Designing a nanobody against dihydroneopterin aldolase

The target is bacterial 7,8-dihydroneopterin aldolase, an enzyme of folate synthesis.

Target sequence: MTDKIIIQGLKTQCVIGDYEWERKRPQAVILNLELECDCKPAGLKDALEAGMVDYSQVTEKVLGFIETSSFHLIEALAEQVAHLCLNNFDIQGIRLRLSKPAALRATETVSVEIYRRKQ

The site spans strand residues around Gln13, a helix running through Glu60 and Glu67, and neighbouring loops.

The binder is a 119-residue nanobody with this starting sequence: QVQLVESGGGLVQPGGSLRLSCAASGFTVRDHLMYWVRQAPGKGPEWLSHMSRYDGNTKYTDSVKGRFTISRDNAKNTLYLQMNSLKPDDTAVYYCVAPDSEDPYLYYWGQGTQVTVSS

The predicted pose of the binder on its target:
Amino acid sequence: MTDKIIIQGLKTQCVIGDYEWERKRPQAVILNLELECDCKPAGLKDALEAGMVDYSQVTEKVLGFIETSSFHLIEALAEQVAHLCLNNFDIQGIRLRLSKPAALRATETVSVEIYRRKQ
Amino acid sequence: QVQLVESGGGLVQPGGSLRLSCAASGFTVRDHLMYWVRQAPGKGPEWLSHMSRYDGNTKYTDSVKGRFTISRDNAKNTLYLQMNSLKPDDTAVYYCVAPDSEDPYLYYWGQGTQVTVSS
Repeated sequence: MTDKIIIQGLKTQCVIGDYEWERKRPQAVILNLELECDCKPAGLKDALEAGMVDYSQVTEKVLGFIETSSFHLIEALAEQVAHLCLNNFDIQGIRLRLSKPAALRATETVSVEIYRRKQ
Repeated sequence: QVQLVESGGGLVQPGGSLRLSCAASGFTVRDHLMYWVRQAPGKGPEWLSHMSRYDGNTKYTDSVKGRFTISRDNAKNTLYLQMNSLKPDDTAVYYCVAPDSEDPYLYYWGQGTQVTVSS
């Protein structure tokens, strides 16, 4: 499948990271999603029907999950966001990049990029 | 313009209760991540509790879990903090805080309301 819906620059806050100060306060996270799904039916109808992927619903679900999460690793948060999307929406795969501020001053941000397919 | 106004603080005996309110304007409380933060004299801010957007999922820091309850009234565009079983260590200025929608590093803060727990 080559069609995808792209949600770029989704921003929120959560507890993320392993340092003690990171456990006690929110940090900004930025997420970019690519959802592999067939866009032709919605495009031909100019409408979303039940069972079609609605990026507003994806956004709300992902934000609610991230905002109450407290993972130590960005890899773990990314993995769970990917599973959340695959389990709740009719998509064949998801590519995502998740960024947080770097804990060390040498860099501005640290990111993970993963790709997961429906099994 | 965004404005957050806290109220409901005061002097209370140990074991007592208070309910703080945060009236919001310039945005809709349901659509924004909202926090309660306190700052005791000479200490850094402590991020106590938050309510996620849309679904209203909640999270609490260990020091207040079971004693404090965050809630909102979407019709009044107001966030609340019910504080029970108050202790002298809860003495602080309490703030309502909301992250900016566009700049993930910017937060809006109210002016705060003083809570003093003393016999």

Numbering is sequential along each chain, rather than by an antibody scheme. Every mutation is in the binder and is made on the running best, initially the starting design. All structures and outcomes are computed predictions, untested by experiment.

Trial 1. What do Arg53His, Tyr54Leu and Asp55Leu do in CDR2? Arg53 forms a salt bridge with target Glu67, hydrogen-bonds to target Lys11 and Thr12, and lies against target Leu63. Tyr54 rests on target Glu60, and Asp55 grazes target Gly64. Result: The variant underperforms badly in silico, with no reliable binding pose. Losing arginine's charge and reach is a plausible cause, though the mutations cannot be separated.

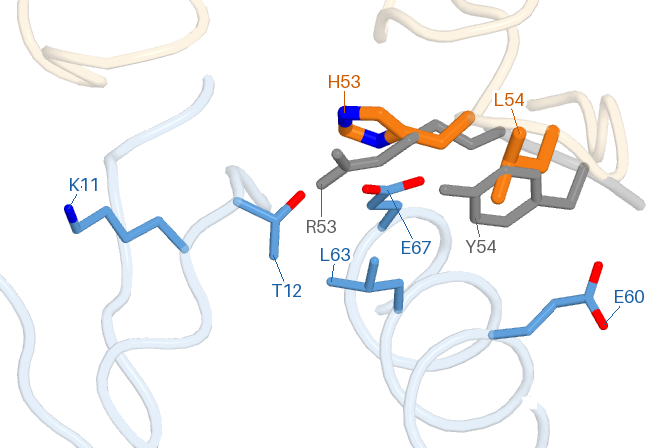
Arg53His and Tyr54Leu near target Lys11, Thr12, Glu60, Leu63 and Glu67, with old side chains gray, new ones orange and target residues blue. Only one of the repeated predictions is pictured each time, with dashes for its possible hydrogen bonds; the description keeps to bonds found in a majority of the models.

Trial 2. How do Tyr35His in CDR1 and Tyr105Trp in CDR3 fare? Tyr35 lies against target Pro26, and Tyr105 against target Ala28 and Pro101. Result: The pair is predicted to impair binding severely. No dependable complex emerges, so contacts cannot show which ring change matters.

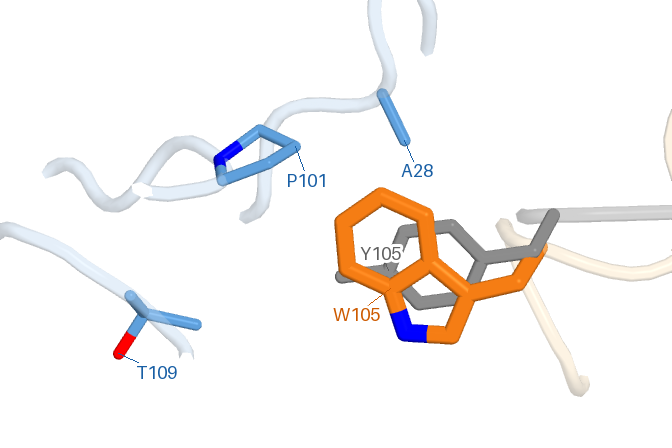
Tyr105Trp beside target Ala28, Pro101 and Thr109.

Trial 3. What follows from Leu33Ser? This CDR1 leucine packs against target Gln13 and Glu67. Result: It underperforms in silico. Ser33 and the binder's Ser52 gain hydrogen bonds to target Glu67, but the binder's Arg53 loses its backbone bonds with target Lys11 and Glu67 and its contact with target Leu63. Leucine's bulk probably helps seat the neighbouring loop.

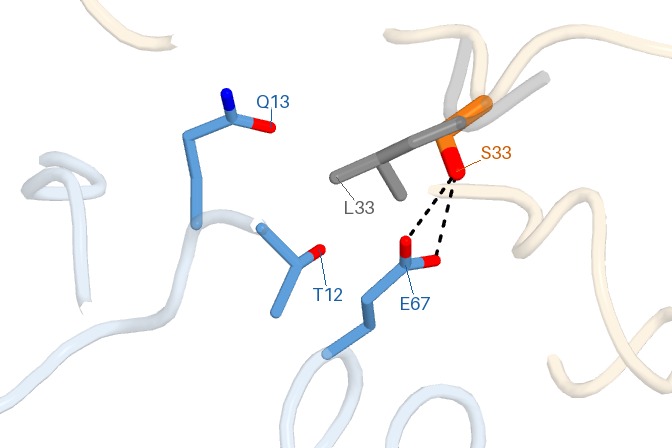
Leu33Ser with target Thr12, Gln13 and Glu67.

Trial 4. What about Asn57Leu in CDR2? Asn57 only brushes target Gly64 and Thr68. Result: Predicted binding is essentially unchanged, and the mutation is not kept. Leucine settles against both residues, but that extra packing apparently adds little.

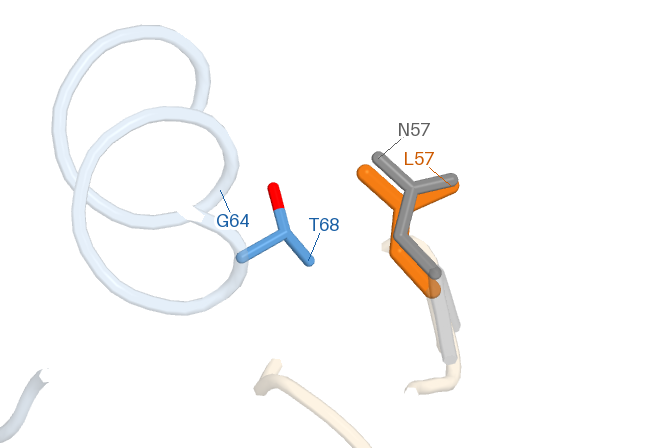
Asn57Leu beside target Gly64 and Thr68.

Trial 5. What happens with Tyr35Leu and Ser52Trp? Tyr35 contacts target Pro26, while Ser52 in CDR2 sits against target Glu67. Result: The design underperforms by a wide margin in silico, and its placement is uncertain. Tryptophan may crowd the target helix, although removing the tyrosine ring could also contribute.

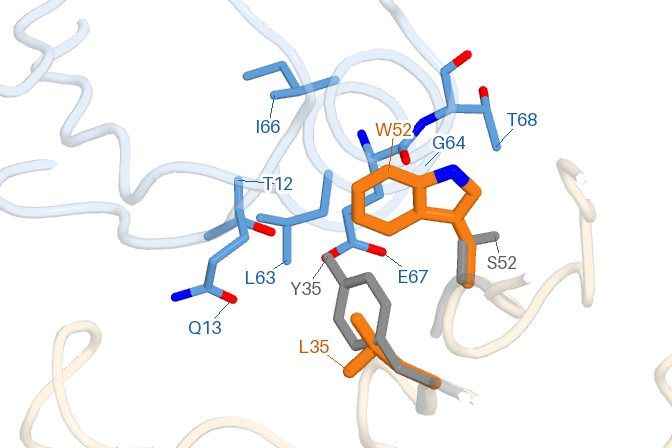
Ser52Trp and Tyr35Leu, with the variant laid onto the earlier pose, near target Gln13, Gly64, Glu67 and Thr68.

Trial 6. How does the binder respond to Arg53Lys, Glu102Asp and Tyr105Glu? Arg53 links the target's strand and helix. In CDR3, Glu102 skims target Lys11, and Tyr105 covers target Ala28 and Pro101. Result: Together they are predicted to impair binding greatly. Of arginine's contacts, Lys53 keeps only the backbone hydrogen bond to target Glu67, while Asp102 and Glu105 make scant contact. Positive charge alone may not replace arginine's branched set of hydrogen-bond donors.

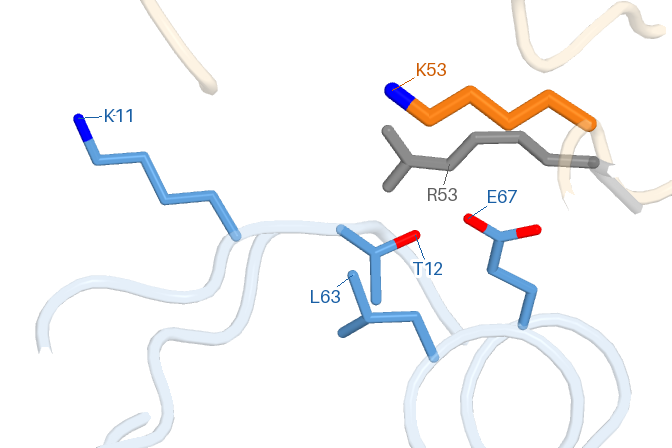
Arg53Lys with target Lys11, Thr12, Leu63 and Glu67.

Trial 7. What comes of His50Lys with Arg53His? His50 in CDR2 hydrogen-bonds to the backbone of target Glu67, whose side chain pairs with Arg53. Result: This variant falls far short of the running best in silico and finds no convincing pose. Disturbing two links to the same glutamate may explain it.

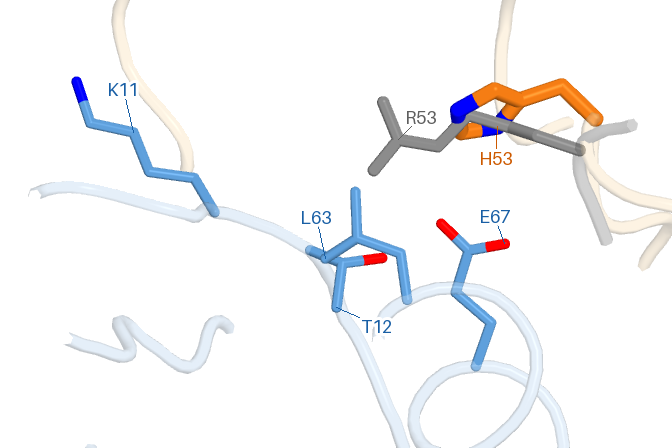
Arg53His with target Lys11, Thr12, Leu63 and Glu67.

Trial 8. And Leu33Tyr, Arg53Gln and Tyr105Asn? Leu33 touches target Gln13 and Glu67, Arg53 supplies the salt bridge, and Tyr105 meets target Ala28 and Pro101. Result: A large impairment of binding is predicted, with no trustworthy pose. Neutral glutamine cannot form a salt bridge, but the other two mutations may share the blame.

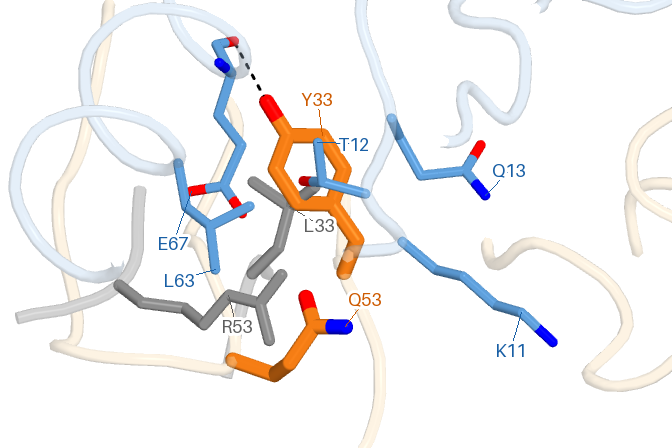
Leu33Tyr and Arg53Gln near target Lys11, Thr12, Gln13, Leu63 and Glu67.

Trial 9. Where do Arg53Tyr, Asp55Glu and Tyr105Gly lead? Arg53 reaches from target Lys11 to Glu67, Asp55 is just within reach of target Gly64, and Tyr105 rests on target Ala28 and Pro101. Result: The combination underperforms heavily in silico, without a well-defined complex. Every variant lacking Arg53 has fared this way, which suggests it is an anchor, though it is never mutated alone.

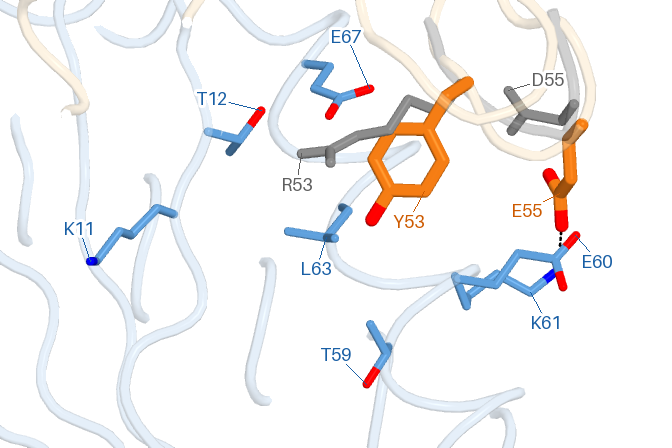
Arg53Tyr and Asp55Glu near target Lys11, Thr12, Glu60, Leu63 and Glu67.

Trial 10. What does Asn57Leu do alongside Tyr107Asn? Asn57 brushes target Gly64 and Thr68, and Tyr107 in CDR3 grazes target Gln13 and Pro26. Result: The pair outperforms the starting design in silico and becomes the running best. Leu57 packs against target Thr68, while Asn107 and the binder's Tyr35 both gain hydrogen bonds to target Gln13. Since Asn57Leu alone is neutral, the gain probably comes from Asn107, whose small amide suits a glutamine partner.

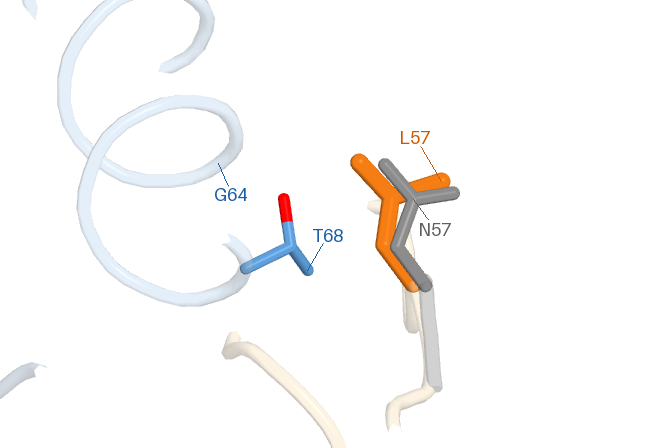
Asn57Leu beside target Gly64 and Thr68.

Trial 11. What is the effect of Tyr35His, Tyr54His and Tyr105Leu? Tyr35 now bonds to target Gln13 and packs against it and Pro26. Tyr54 rests on target Glu60, and Tyr105 on target Ala28 and Pro101. Result: These mutations are predicted to impair binding. The hydrogen bond and the Glu60 contact survive, but His35 no longer packs against target Gln13, and Leu105 misses target Pro101. The smaller side chains may cover too little surface.

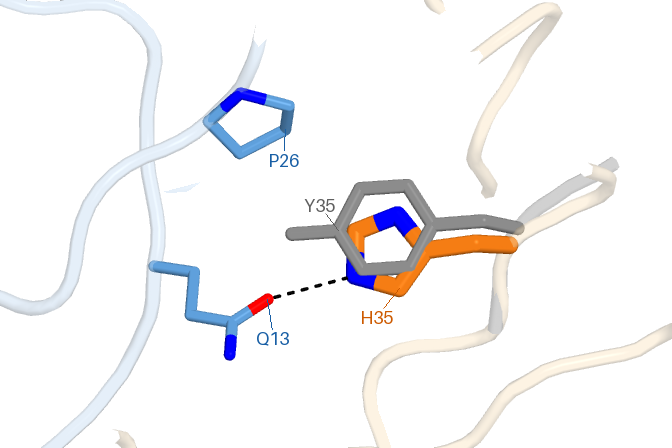
Tyr35His with target Gln13 and Pro26.

Trial 12. How does Tyr105Val fare alone? The tyrosine lies across target Ala28 and Pro101. Result: It matches the running best in silico and is not adopted. Valine hardly reaches target Ala28, so the ring's packing seems dispensable here, and earlier losses may owe more to the accompanying mutations.

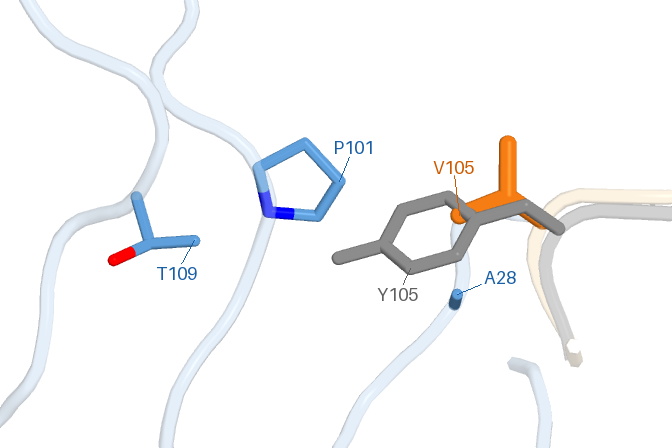
Tyr105Val beside target Ala28, Pro101 and Thr109.

Trial 13. What does Ser52Tyr do? The serine sits against target Glu67. Result: The mutation is predicted to impair binding. Tyr52 bonds to the backbone of target Glu67 and packs against target Thr68, but the binder's His50 and Arg53 each lose a hydrogen bond, and its Leu33 leaves target Gln13. A large ring here seems to displace its neighbours, consistent with the tryptophan trial.

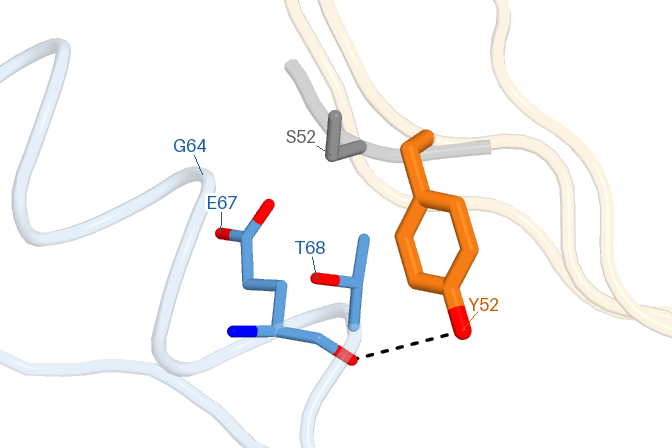
Ser52Tyr with target Gly64, Glu67 and Thr68.

Trial 14. What about Pro99Ala? This CDR3 proline packs against target Gln13. Result: Alanine outperforms it in silico and joins the running best. Contact with target Gln13 actually fades, so added packing is not the explanation. A smaller residue may let the loop settle more comfortably.

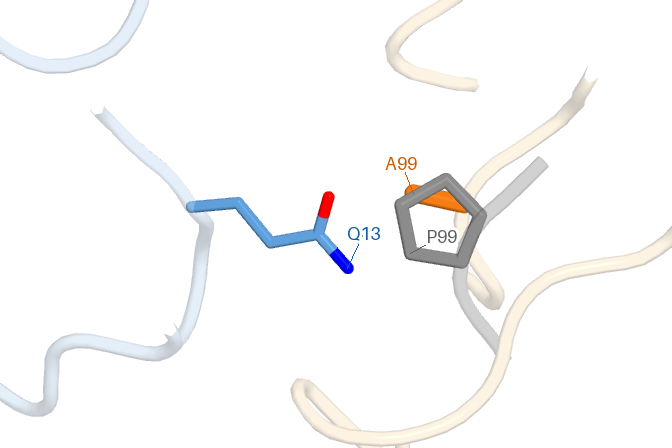
Pro99Ala beside target Gln13.

Trial 15. What happens with His32Asn? His32 in CDR1 has no lasting contact with the target. Result: Predicted binding stays about level, and His32 remains. Asn32 also makes no steady contact. The binder's Arg53 loses its hydrogen bond to target Thr12, suggesting that this one bond is not essential.

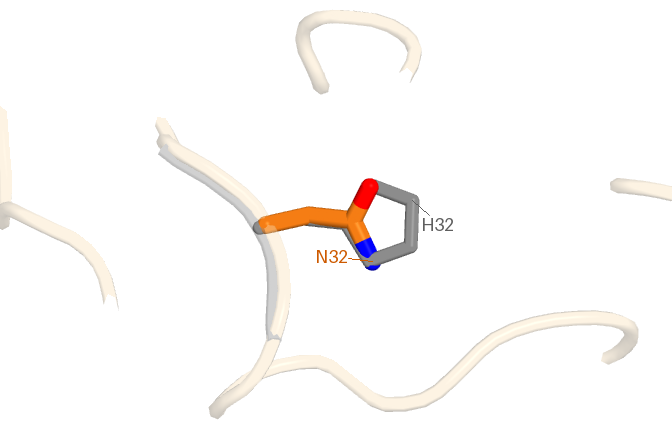
His32Asn, with no target residue close enough to be drawn.

Trial 16. How do Pro104Val and Asn107Tyr fare? Pro104 in CDR3 lies against target Lys11 and Ala28, and its backbone hydrogen-bonds to target Gln13, as does Asn107. Result: The pair underperforms markedly in silico. Val104 keeps proline's contacts, but the binder's positions 107 and 35 both lose their bonds to target Gln13, and its Tyr105 slips off target Pro101. This supports the value of Asn107, although losing proline's rigidity may also matter.

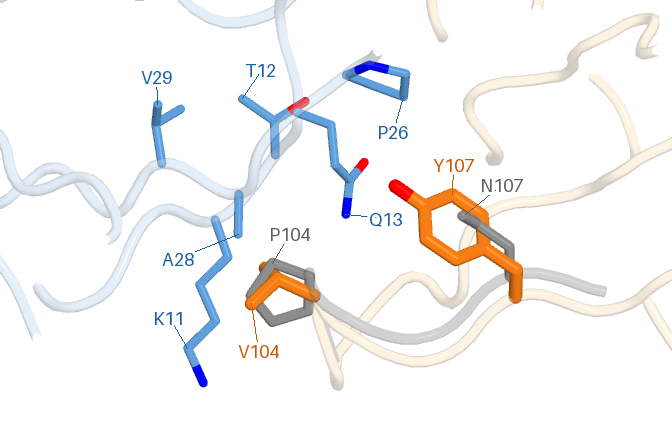
Pro104Val and Asn107Tyr near target Lys11, Thr12, Gln13, Pro26 and Ala28.

Trial 17. What follows from Ala99Val? The alanine only skims target Gln13. Result: Valine is predicted to impair binding sharply. It packs against target Gln13, and the binder's Pro104 gains contact with target Thr12, so lost contacts do not explain the drop. With alanine ahead of both proline and valine, space here appears tight.

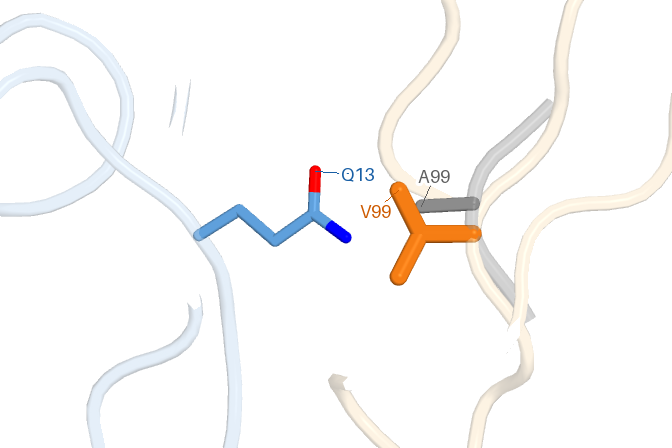
Ala99Val beside target Gln13.

Trial 18. What do His50Arg, Tyr54Trp and Asp55Val do together? His50 bonds to the backbone of target Glu67, Tyr54 now rests on target Glu60 and Leu63, and Asp55 grazes target Glu60 and Gly64. Result: They are predicted to improve binding, and all three are carried forward. Arg50 hydrogen-bonds to target Ser70 and the backbones of Glu67 and Ser69, and packs against target Val15 and Thr68, while the binder's Lys59 gives up its bonds to that region. Trp54 extends to target Thr59, and Val55 packs against target Glu60. Longer reach, a broader ring and one less negative charge near a glutamate could each help, but none is isolated.

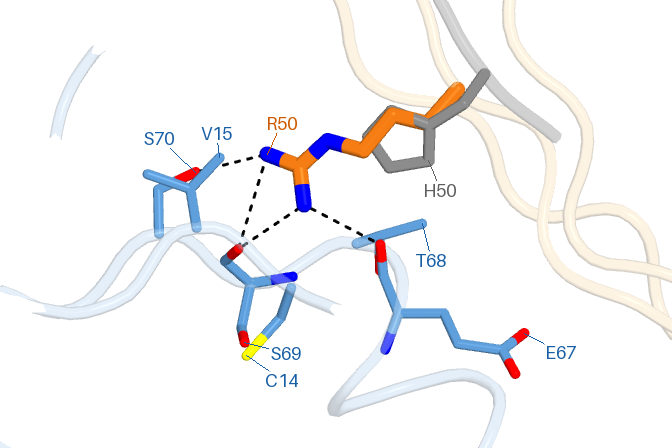
His50Arg with target Val15, Glu67, Thr68, Ser69 and Ser70.

The overall best design carries His50Arg, Tyr54Trp, Asp55Val, Asn57Leu, Pro99Ala and Tyr107Asn. It far outperforms the start in silico, with a confidently predicted interface.

Final sequence: QVQLVESGGGLVQPGGSLRLSCAASGFTVRDHLMYWVRQAPGKGPEWLSRMSRWVGLTKYTDSVKGRFTISRDNAKNTLYLQMNSLKPDDTAVYYCVAADSEDPYLNYWGQGTQVTVSS

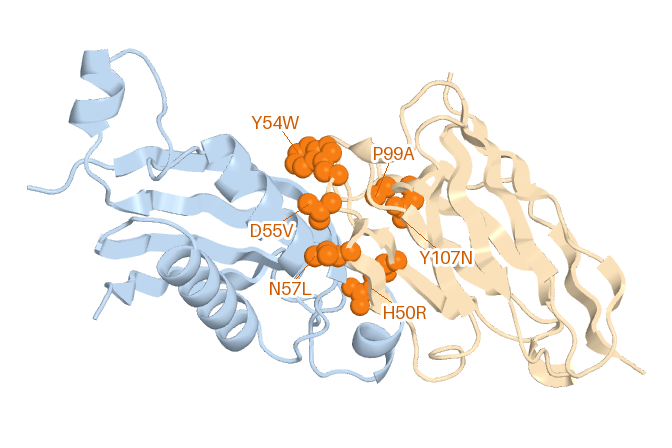
The final complex, with the target pale blue, the binder pale orange and side chains that differ from the start as orange spheres.

What does this target want from a binder? The predictions favor an interface built around the target's Glu67 and Gln13. At Glu67, they favor binder Arg53 for the salt bridge, supported by a hydrophobic Leu33 and a small Ser52. At Gln13, they favor hydrogen bonds from binder Asn107, Tyr35 and the backbone of Pro104, with a small alanine at 99. Binder Arg50, Trp54 and Val55 are favored as a group, reaching the loop after the target helix and covering the helix itself, while framework Trp47, never varied, rests on target Arg25 and Pro26.

Binder positions 32, 57 and 105 each tolerate the one substitution tried alone. The predictions argue against replacing Arg53, shrinking Leu33 to serine, or adding bulk at 52 or 99, where extra contact with the target comes with weaker modelled binding.